Target, an NYN domain-containing protein from Suessiales (possibly just one domain of it): MAKRCTLLMDSDVHGPPSWPVALEVVRSEGSLVSASIFIAEGTGFTMDTDWGKRLQELGIEPKVVPAKEASIELCAEAMRLVMEEDVNVVCLAVKEDDFATLSQKLRTAGNTAGKQFSILEIGSLGDS

Starting binder, a 122-residue nanobody: QVQLVESGGGSVQPGGSLRLSCVVSGYTFSVFYMGWFRQVPGKGLEWVSGIIRISGIKYYADSVKGRFTISQDNAKNTVYLQMNSLKPEDTAMYYCAALLYAIAGGTYQPYWGKGTQVTVSS

A model of the two together, with the target as the first chain:
């Protein structure tokens, strides 16, 4: 089965130094279907900022979300990709303490939906 | 007991050159990525350059393209950073970092060296 991979990042712990490395990790696992980074509202982010320009260059989609809702929105997008885009590898670049909880939620949702996929953790090489 | 050991830092005049080295020891694991980061006191960490060990693909920050060259010795788990045409703004503590793949957890684990100082001044 061909690996169809997504990269989902939390901007709180994965700043610009991590982005190119995370993309290369995912490309080593399989075909990259999408890459997204979840950014809290109120941070001043726009597509005209240095972050916005860099994300556009790298092909990473910014998703601006309400403060403290990044985990919920990340899980929702992961399951949408699994269900709608046939993603079978979910690569999470999130806070270490969040990984276990997010993995458990995604495995439960996948079992309920009858979908098989693997989950990988990418540790941070640079904070925001 | 993974250890990354940087060497090759020092003081040079603007326009000078230095070669940094970083050795990963204490493991027989697959090293996936090795890279260089730098930090000026009071500022955030900046990614400088990196290399994917297996493919040999090399990456550079825009601020160092054409001046710095990363290379590797796969047999020794070592990467090098050749820094030419050094400028005062390159003054920083330089850190080596690696991602090692841990099969048991499905995790790319980060490891950091303690850093080596590079100072570029007249």
């Amino acid at each position: 089965m061909a690996k169809r991979c997504t990269l989902l990042m939390d901007s709180d712990v994965h700043g610009p130094p991590s982005w190119p490395v995370a993309l290369e990790v995912v490309r080593s696992e399989g075909s990259l279907v999408s890459a997204s980074i979840f950014i809290a509202e109120g941070t001043g982010f726009t597509m005209d900022t240095d972050w916005g320009k860099r994300l556009q260059e790298l092909g990473i989609e910014p998703k601006v979300v309400p403060a403290k809702e990044a985990s919920i929105e990340l899980c929702a997008e992961a399951m949408r990709l699994v269900m709608e885009e046939d993603v079978n590898v979910v690569c999470l670049a999130v806070k270490e303490d969040d990984f276990a909880t997010l993995s458990q939620k995604l495995r439960t949702a996948g079992n309920t939906a009858g979908k098989q996929f693997s989950i990988l953790e990418i540790g941070s090489l640079g904070d925001s | 007991q993974v250890q990354l050991v940087e060497s090759g830092g020092g003081s040079v005049q603007p326009g000078g050159s230095l070669r940094l080295s970083c050795v990963v020891s204490g493991y027989t694991f697959s090293v996936f990525y090795m890279g260089w980061f730098r930090q000026v006191p009071g500022k955030g960490l900046e990614w400088v350059s990196g290399i994917i060990r297996i493919s040999g693909i090399k990456y550079y920050a825009d601020s160092v393209k054409g001046r710095f060259t990363i290379s590797q010795d796969n047999a020794k788990n070592t990467v090098y950073l050749q820094m030419n045409s050094l400028k005062p703004e390159d003054t920083a503590m330089y850190y080596c970092a690696a991602l090692l793949y841990a099969i048991a957890g499905g995790t790319y684990q980060p490891y950091w060296g303690k850093g080596t100082q590079v100072t570029v001044s007249s």

Residues are numbered sequentially along each chain, without an antibody scheme. The site combined a target helix, carrying V21, E24, V25, S28 and E29, with a strand running through E121 into a loop at G123 to L125. The nanobody met the helix with all three CDRs, paired its CDR3 backbone with the strand, and laid framework F37 and W112 against target L125.

Every structure and effect on binding here was a computational call from a predicted interface, and none was measured. Each variant was built on and compared with the template, meaning the best design up to that point.

In silico, Y59Q/A97R/T107S left affinity for the target about the same. Binder R97 hydrogen-bonded to the backbone of target S124 and L125, but positions 59 and 107 gave up their hydrogen bonds to target E24 and E121. The pose shifted, and framework F37 and W112 lost their packing. Gains and losses may have cancelled, and the edits were not kept.

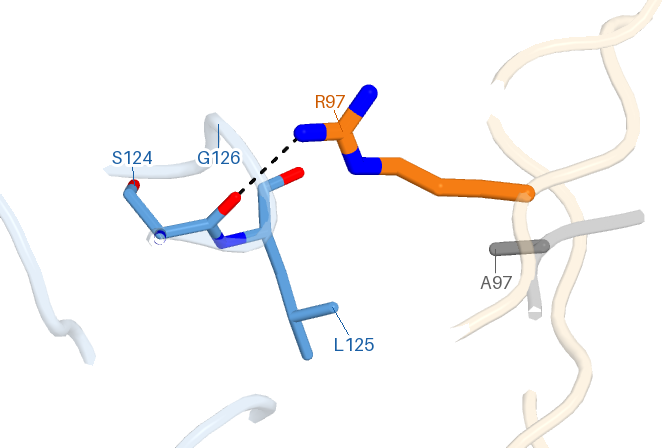
A97R beside target S124, L125 and G126, with the old side chain gray, the new one orange and target residues blue. In every panel, a dashed line is a polar contact in that particular model; the description keeps to bonds found in a majority of the models.

Following Y59M/G106D/P110I, predicted binding was greatly reduced. No reliable pose emerged. An aspartate at binder position 106, whose backbone had paired with target E121, could have been repelled by that acid, but the other edits also replaced interface residues, so the cause stayed open.

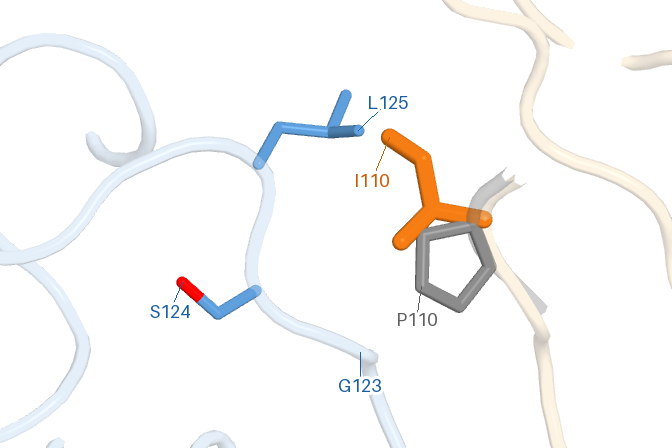
P110I laid onto the template's pose, with target G123, S124 and L125.

In the F32L variant, the modelled interaction was severely weakened. The CDR1 phenylalanine had rested on target V25 and S28, and with leucine the nanobody could not be placed with confidence. This template seemed to depend on aromatic coverage of that part of the helix.

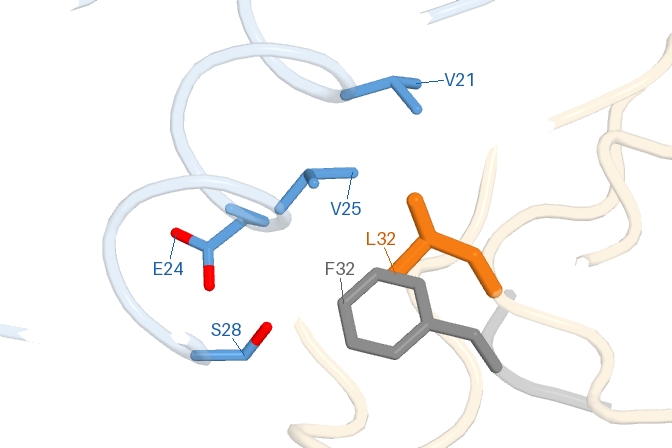
F32L with target V21, E24, V25 and S28.

Within the binder, F32Y/Y59E decreased predicted affinity. Y32 kept the contact with target S28 but lost V25, while E59 in CDR2 no longer engaged target E24. Like-charge repulsion may have contributed, although neither edit was tested alone.

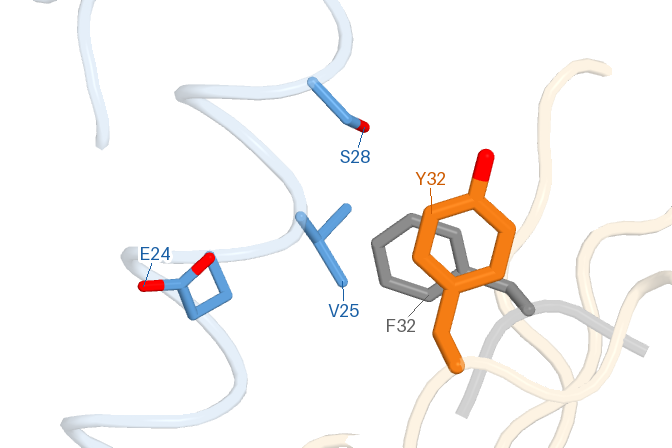
F32Y with target E24, V25 and S28.

The Y108F variant's computed binding fell far below the template's. This CDR3 tyrosine had lain against target V25 and hydrogen-bonded to E29, and removing only its hydroxyl left no dependable pose. A polar link to target E29 probably helped seat the loop in this template.

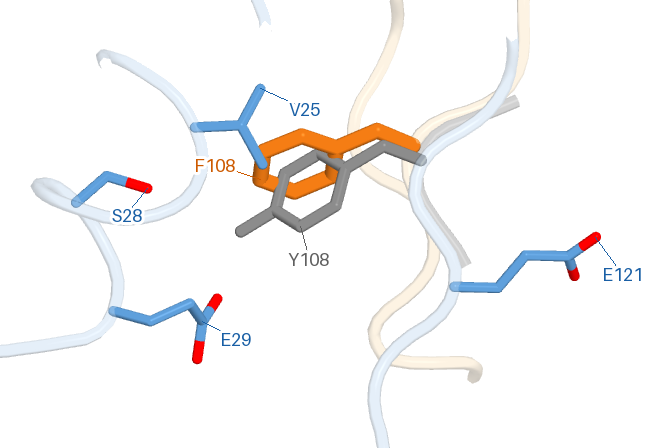
Y108F with target V25, S28, E29 and E121.

In silico, M34T/G106R/T107R raised affinity, and this variant became the template. In CDR3, R106 kept the backbone pairing with target E121, leaned on L120 and formed a salt bridge with E29, while R107 formed salt bridges with target E96 and E121. Matching these acids plausibly outweighed bringing R106 near target K3 and losing binder Y108's bond to target E29. Binder position 34 made no lasting contact before or after, though its share could not be separated.

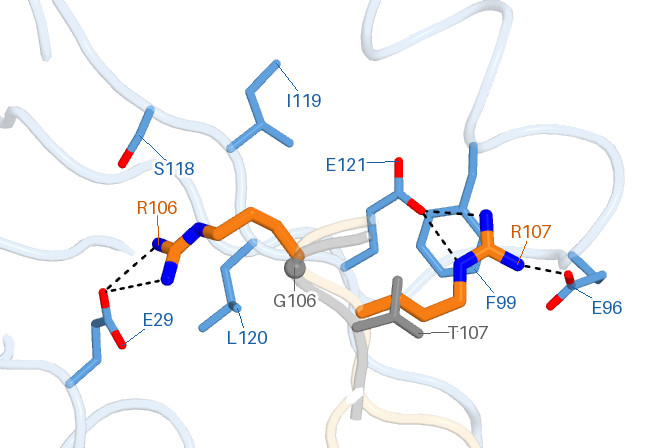
G106R/T107R with target E29, E96, F99 and S118 to E121.

Following Y33W, predicted binding was essentially unaltered, and the template stood. The CDR1 tryptophan covered target V21 and L125 as tyrosine had, and added a hydrogen bond to E24. Binder Y59 lost its own bond to that glutamate, and Y108 replaced R106 as the partner of target E29, suggesting an even exchange.

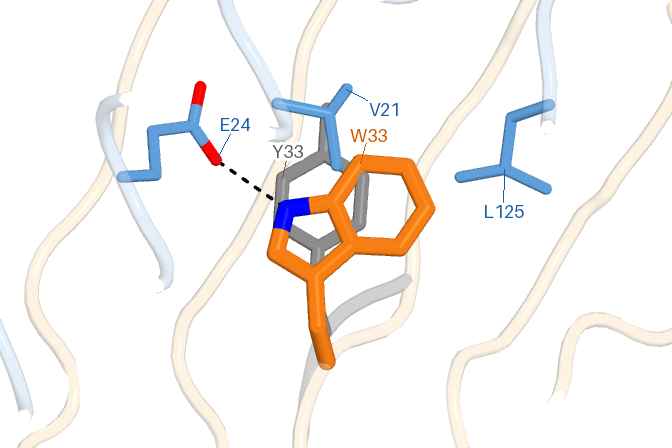
Y33W with target V21, E24 and L125.

In the L99F variant, the computed interaction was much weaker, with no convincing pose. Binder L99 in CDR3 had fitted against target V21 and L125, where helix and loop meet. A larger, rigid ring may have suited that space poorly.

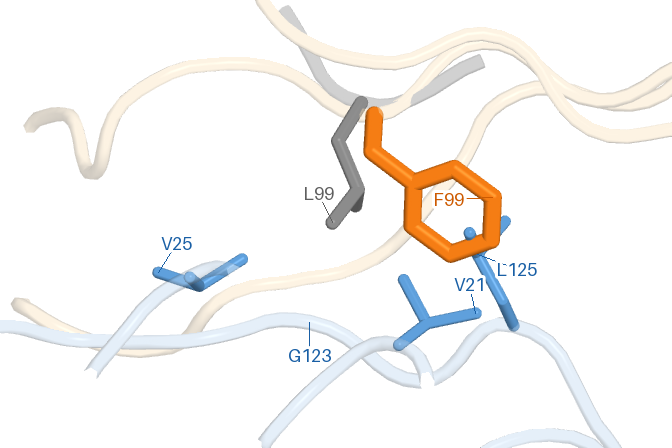
L99F laid onto the template's pose, with target V21, V25, G123 and L125.

Within the binder, F32S/Y33W increased predicted affinity, and both edits were carried forward. S32 withdrew from the helix, while W33 reached target V25 as well as V21, E24 and L125. Binder F37, W47 and I52 gained packing on target V21, E24 and S28, respectively. Since Y33W alone had been neutral, serine made the difference in this setting. Perhaps shrinking position 32 let the nanobody settle against the helix once tryptophan could supply the aromatic coverage.

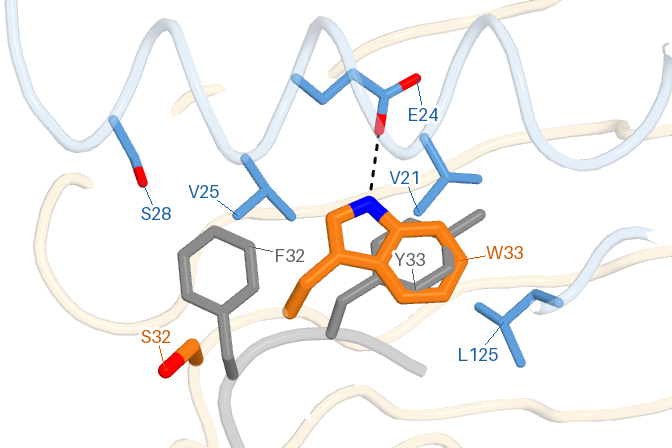
F32S/Y33W with target V21, E24, V25, S28 and L125.

The I52Y variant's modelled binding badly underperformed the template's. Tyrosine at this CDR2 position touched target E24 and S28, just as isoleucine had, but binder W33, W47 and A97 lost their respective contacts with target V25, E24 and L125. The added bulk may have propped the surfaces apart.

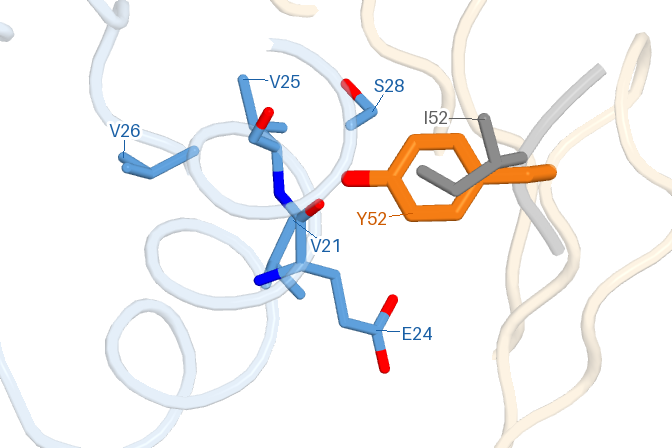
I52Y with target V21, E24, V25, V26 and S28.

In silico, I52Q/Y108T lowered affinity sharply and left the pose uncertain. Binder Y108 had spanned target V25 and I122 while hydrogen-bonding to E29, a reach threonine lacks. That fitted the earlier sensitivity at 108, although I52Q may also have hurt.

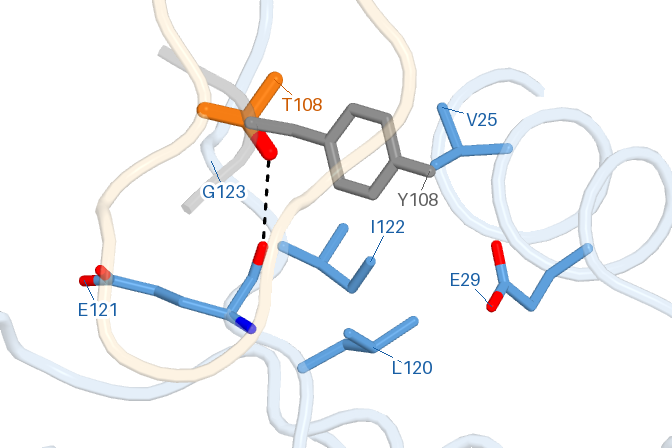
Y108T with target V25, E29 and L120 to G123.

Following Y59N/P110T, expected binding was markedly reduced. Binder N59 gained a hydrogen bond to target E24, and T110 gained one to the backbone of target S124, yet binder L45, W47 and A97 each lost a packing contact. The new bonds apparently could not repay that loss, or perhaps the loss of proline's rigidity in CDR3.

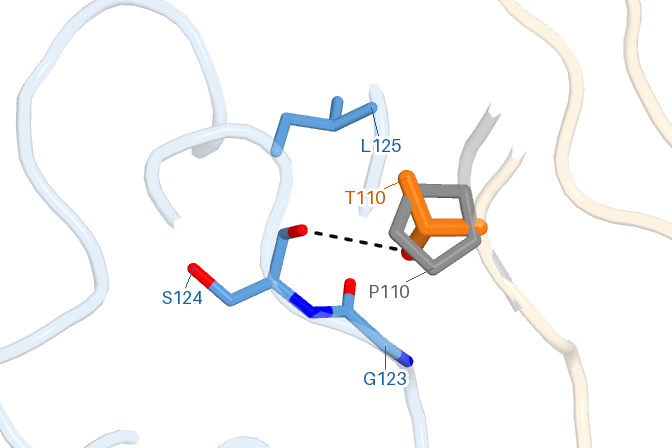
P110T with target G123, S124 and L125.

In the V31Q variant, the predicted interaction was strengthened, making it the new template. Valine at this CDR1 position had made no consistent contact, whereas the longer, polar glutamine hydrogen-bonded to target S28. That bond likely counted for more than the packing binder I52 lost on target E24.

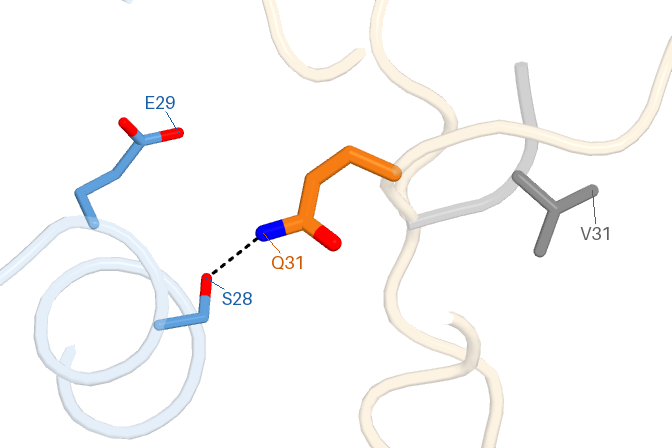
V31Q with target S28 and E29, the old binder laid onto the new pose.

Within the binder, L99F/G105V/P110L greatly decreased computed affinity, and no trustworthy pose remained. L99 and P110 had both sat against the target's G123 to L125 loop, while G105 only grazed target F99. The binder's L99F edit had already been damaging alone, so little could be concluded about the other two.

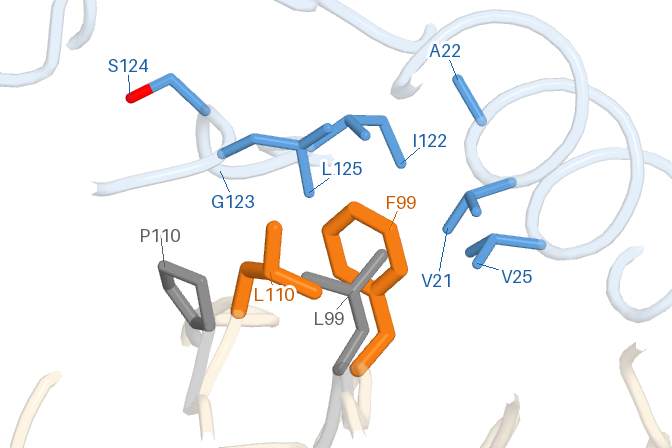
L99F/P110L with target V21, A22, V25 and I122 to L125.

Tried alone on this template, L99F gave predicted binding that trailed far behind. Here a pose was available, in which the ring kept leucine's partners and added target V25. However, binder Q31 lost its bond to target S28, and binder W33 and L45 came away from target L125 and P17. The ring seemed to fit only at the expense of the surrounding interface.

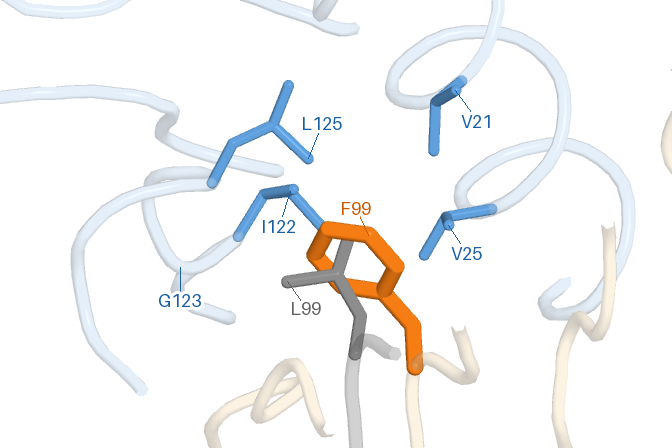
L99F with target V21, V25, I122, G123 and L125.

Following W33H/R107A/Y108H, modelled binding was drastically reduced, without a well-defined pose. The edits shrank two aromatics that had covered the helix and removed the arginine paired with target E96 and E121. Any of these losses could have mattered.

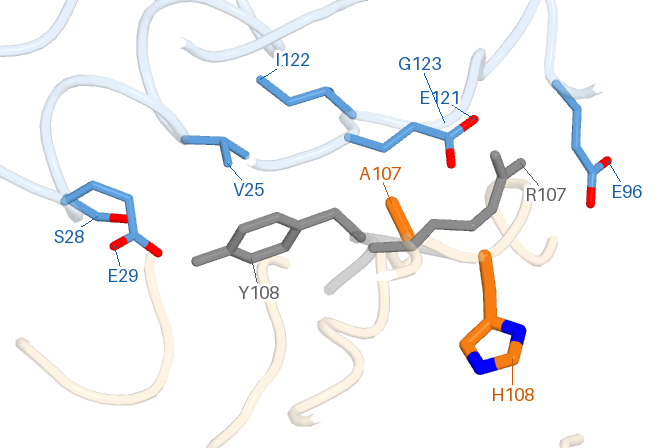
R107A/Y108H laid onto the template's pose, with target V25, S28, E29, E96 and E121 to G123.

Within the binder, R106H left expected affinity about the same and was not adopted. Histidine kept the backbone pairing with target E121 but lost arginine's contacts with I119 and L120, while binder Q31 gained a bond to target E29. In this template, position 106 appeared to matter mainly through its backbone.

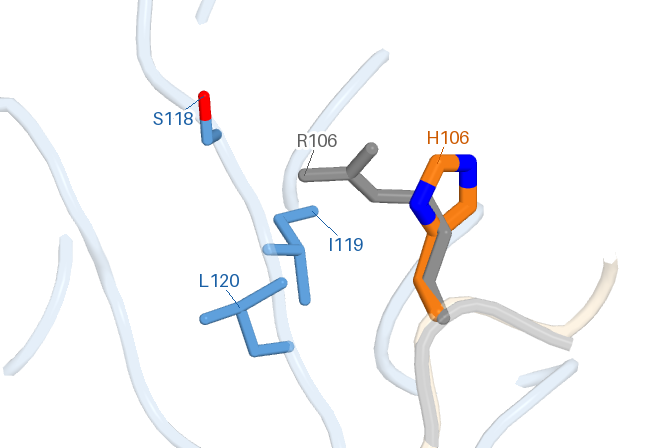
R106H with target S118, I119 and L120.

The best design overall carried V31Q/F32S/Y33W/M34T/G106R/T107R. It had a confidently modelled interface and was predicted to bind far better than the start.

Its sequence: QVQLVESGGGSVQPGGSLRLSCVVSGYTFSQSWTGWFRQVPGKGLEWVSGIIRISGIKYYADSVKGRFTISQDNAKNTVYLQMNSLKPEDTAMYYCAALLYAIAGRRYQPYWGKGTQVTVSS

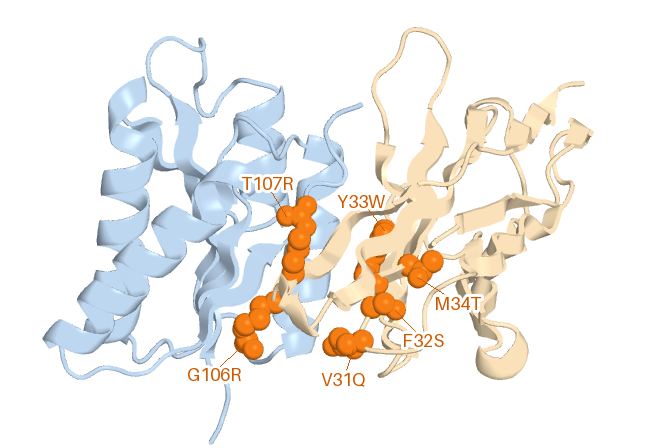
The whole final complex, with the target pale blue, the binder pale orange and side chains that differ from the start as orange spheres.

For this target, the predictions favored a closely fitted hydrophobic core over V21, V25 and L125, supplied by binder W33, F37, L99, P110 and W112, with framework L45 and W47 extending along the helix. They favored a CDR3 backbone paired with target E121 and G123, and a tyrosine at binder 108 that linked strand to helix and offered its hydroxyl to target E29. Around that core, the preferred binder had arginine at 107 facing target E96 and E121, glutamine at 31 reaching target S28, and a small serine at 32 when 33 was tryptophan. Position 106 accepted arginine or histidine.

The predictions argued against phenylalanine at binder 99, tyrosine at 52 and replacing Y108. Less certainly, because these came only in combination, they also disfavored replacing P110 or putting acids at 59 and 106, beside the target's glutamates. An added hydrogen bond or larger side chain was a poor bargain when it came with lost packing across the rest of the interface.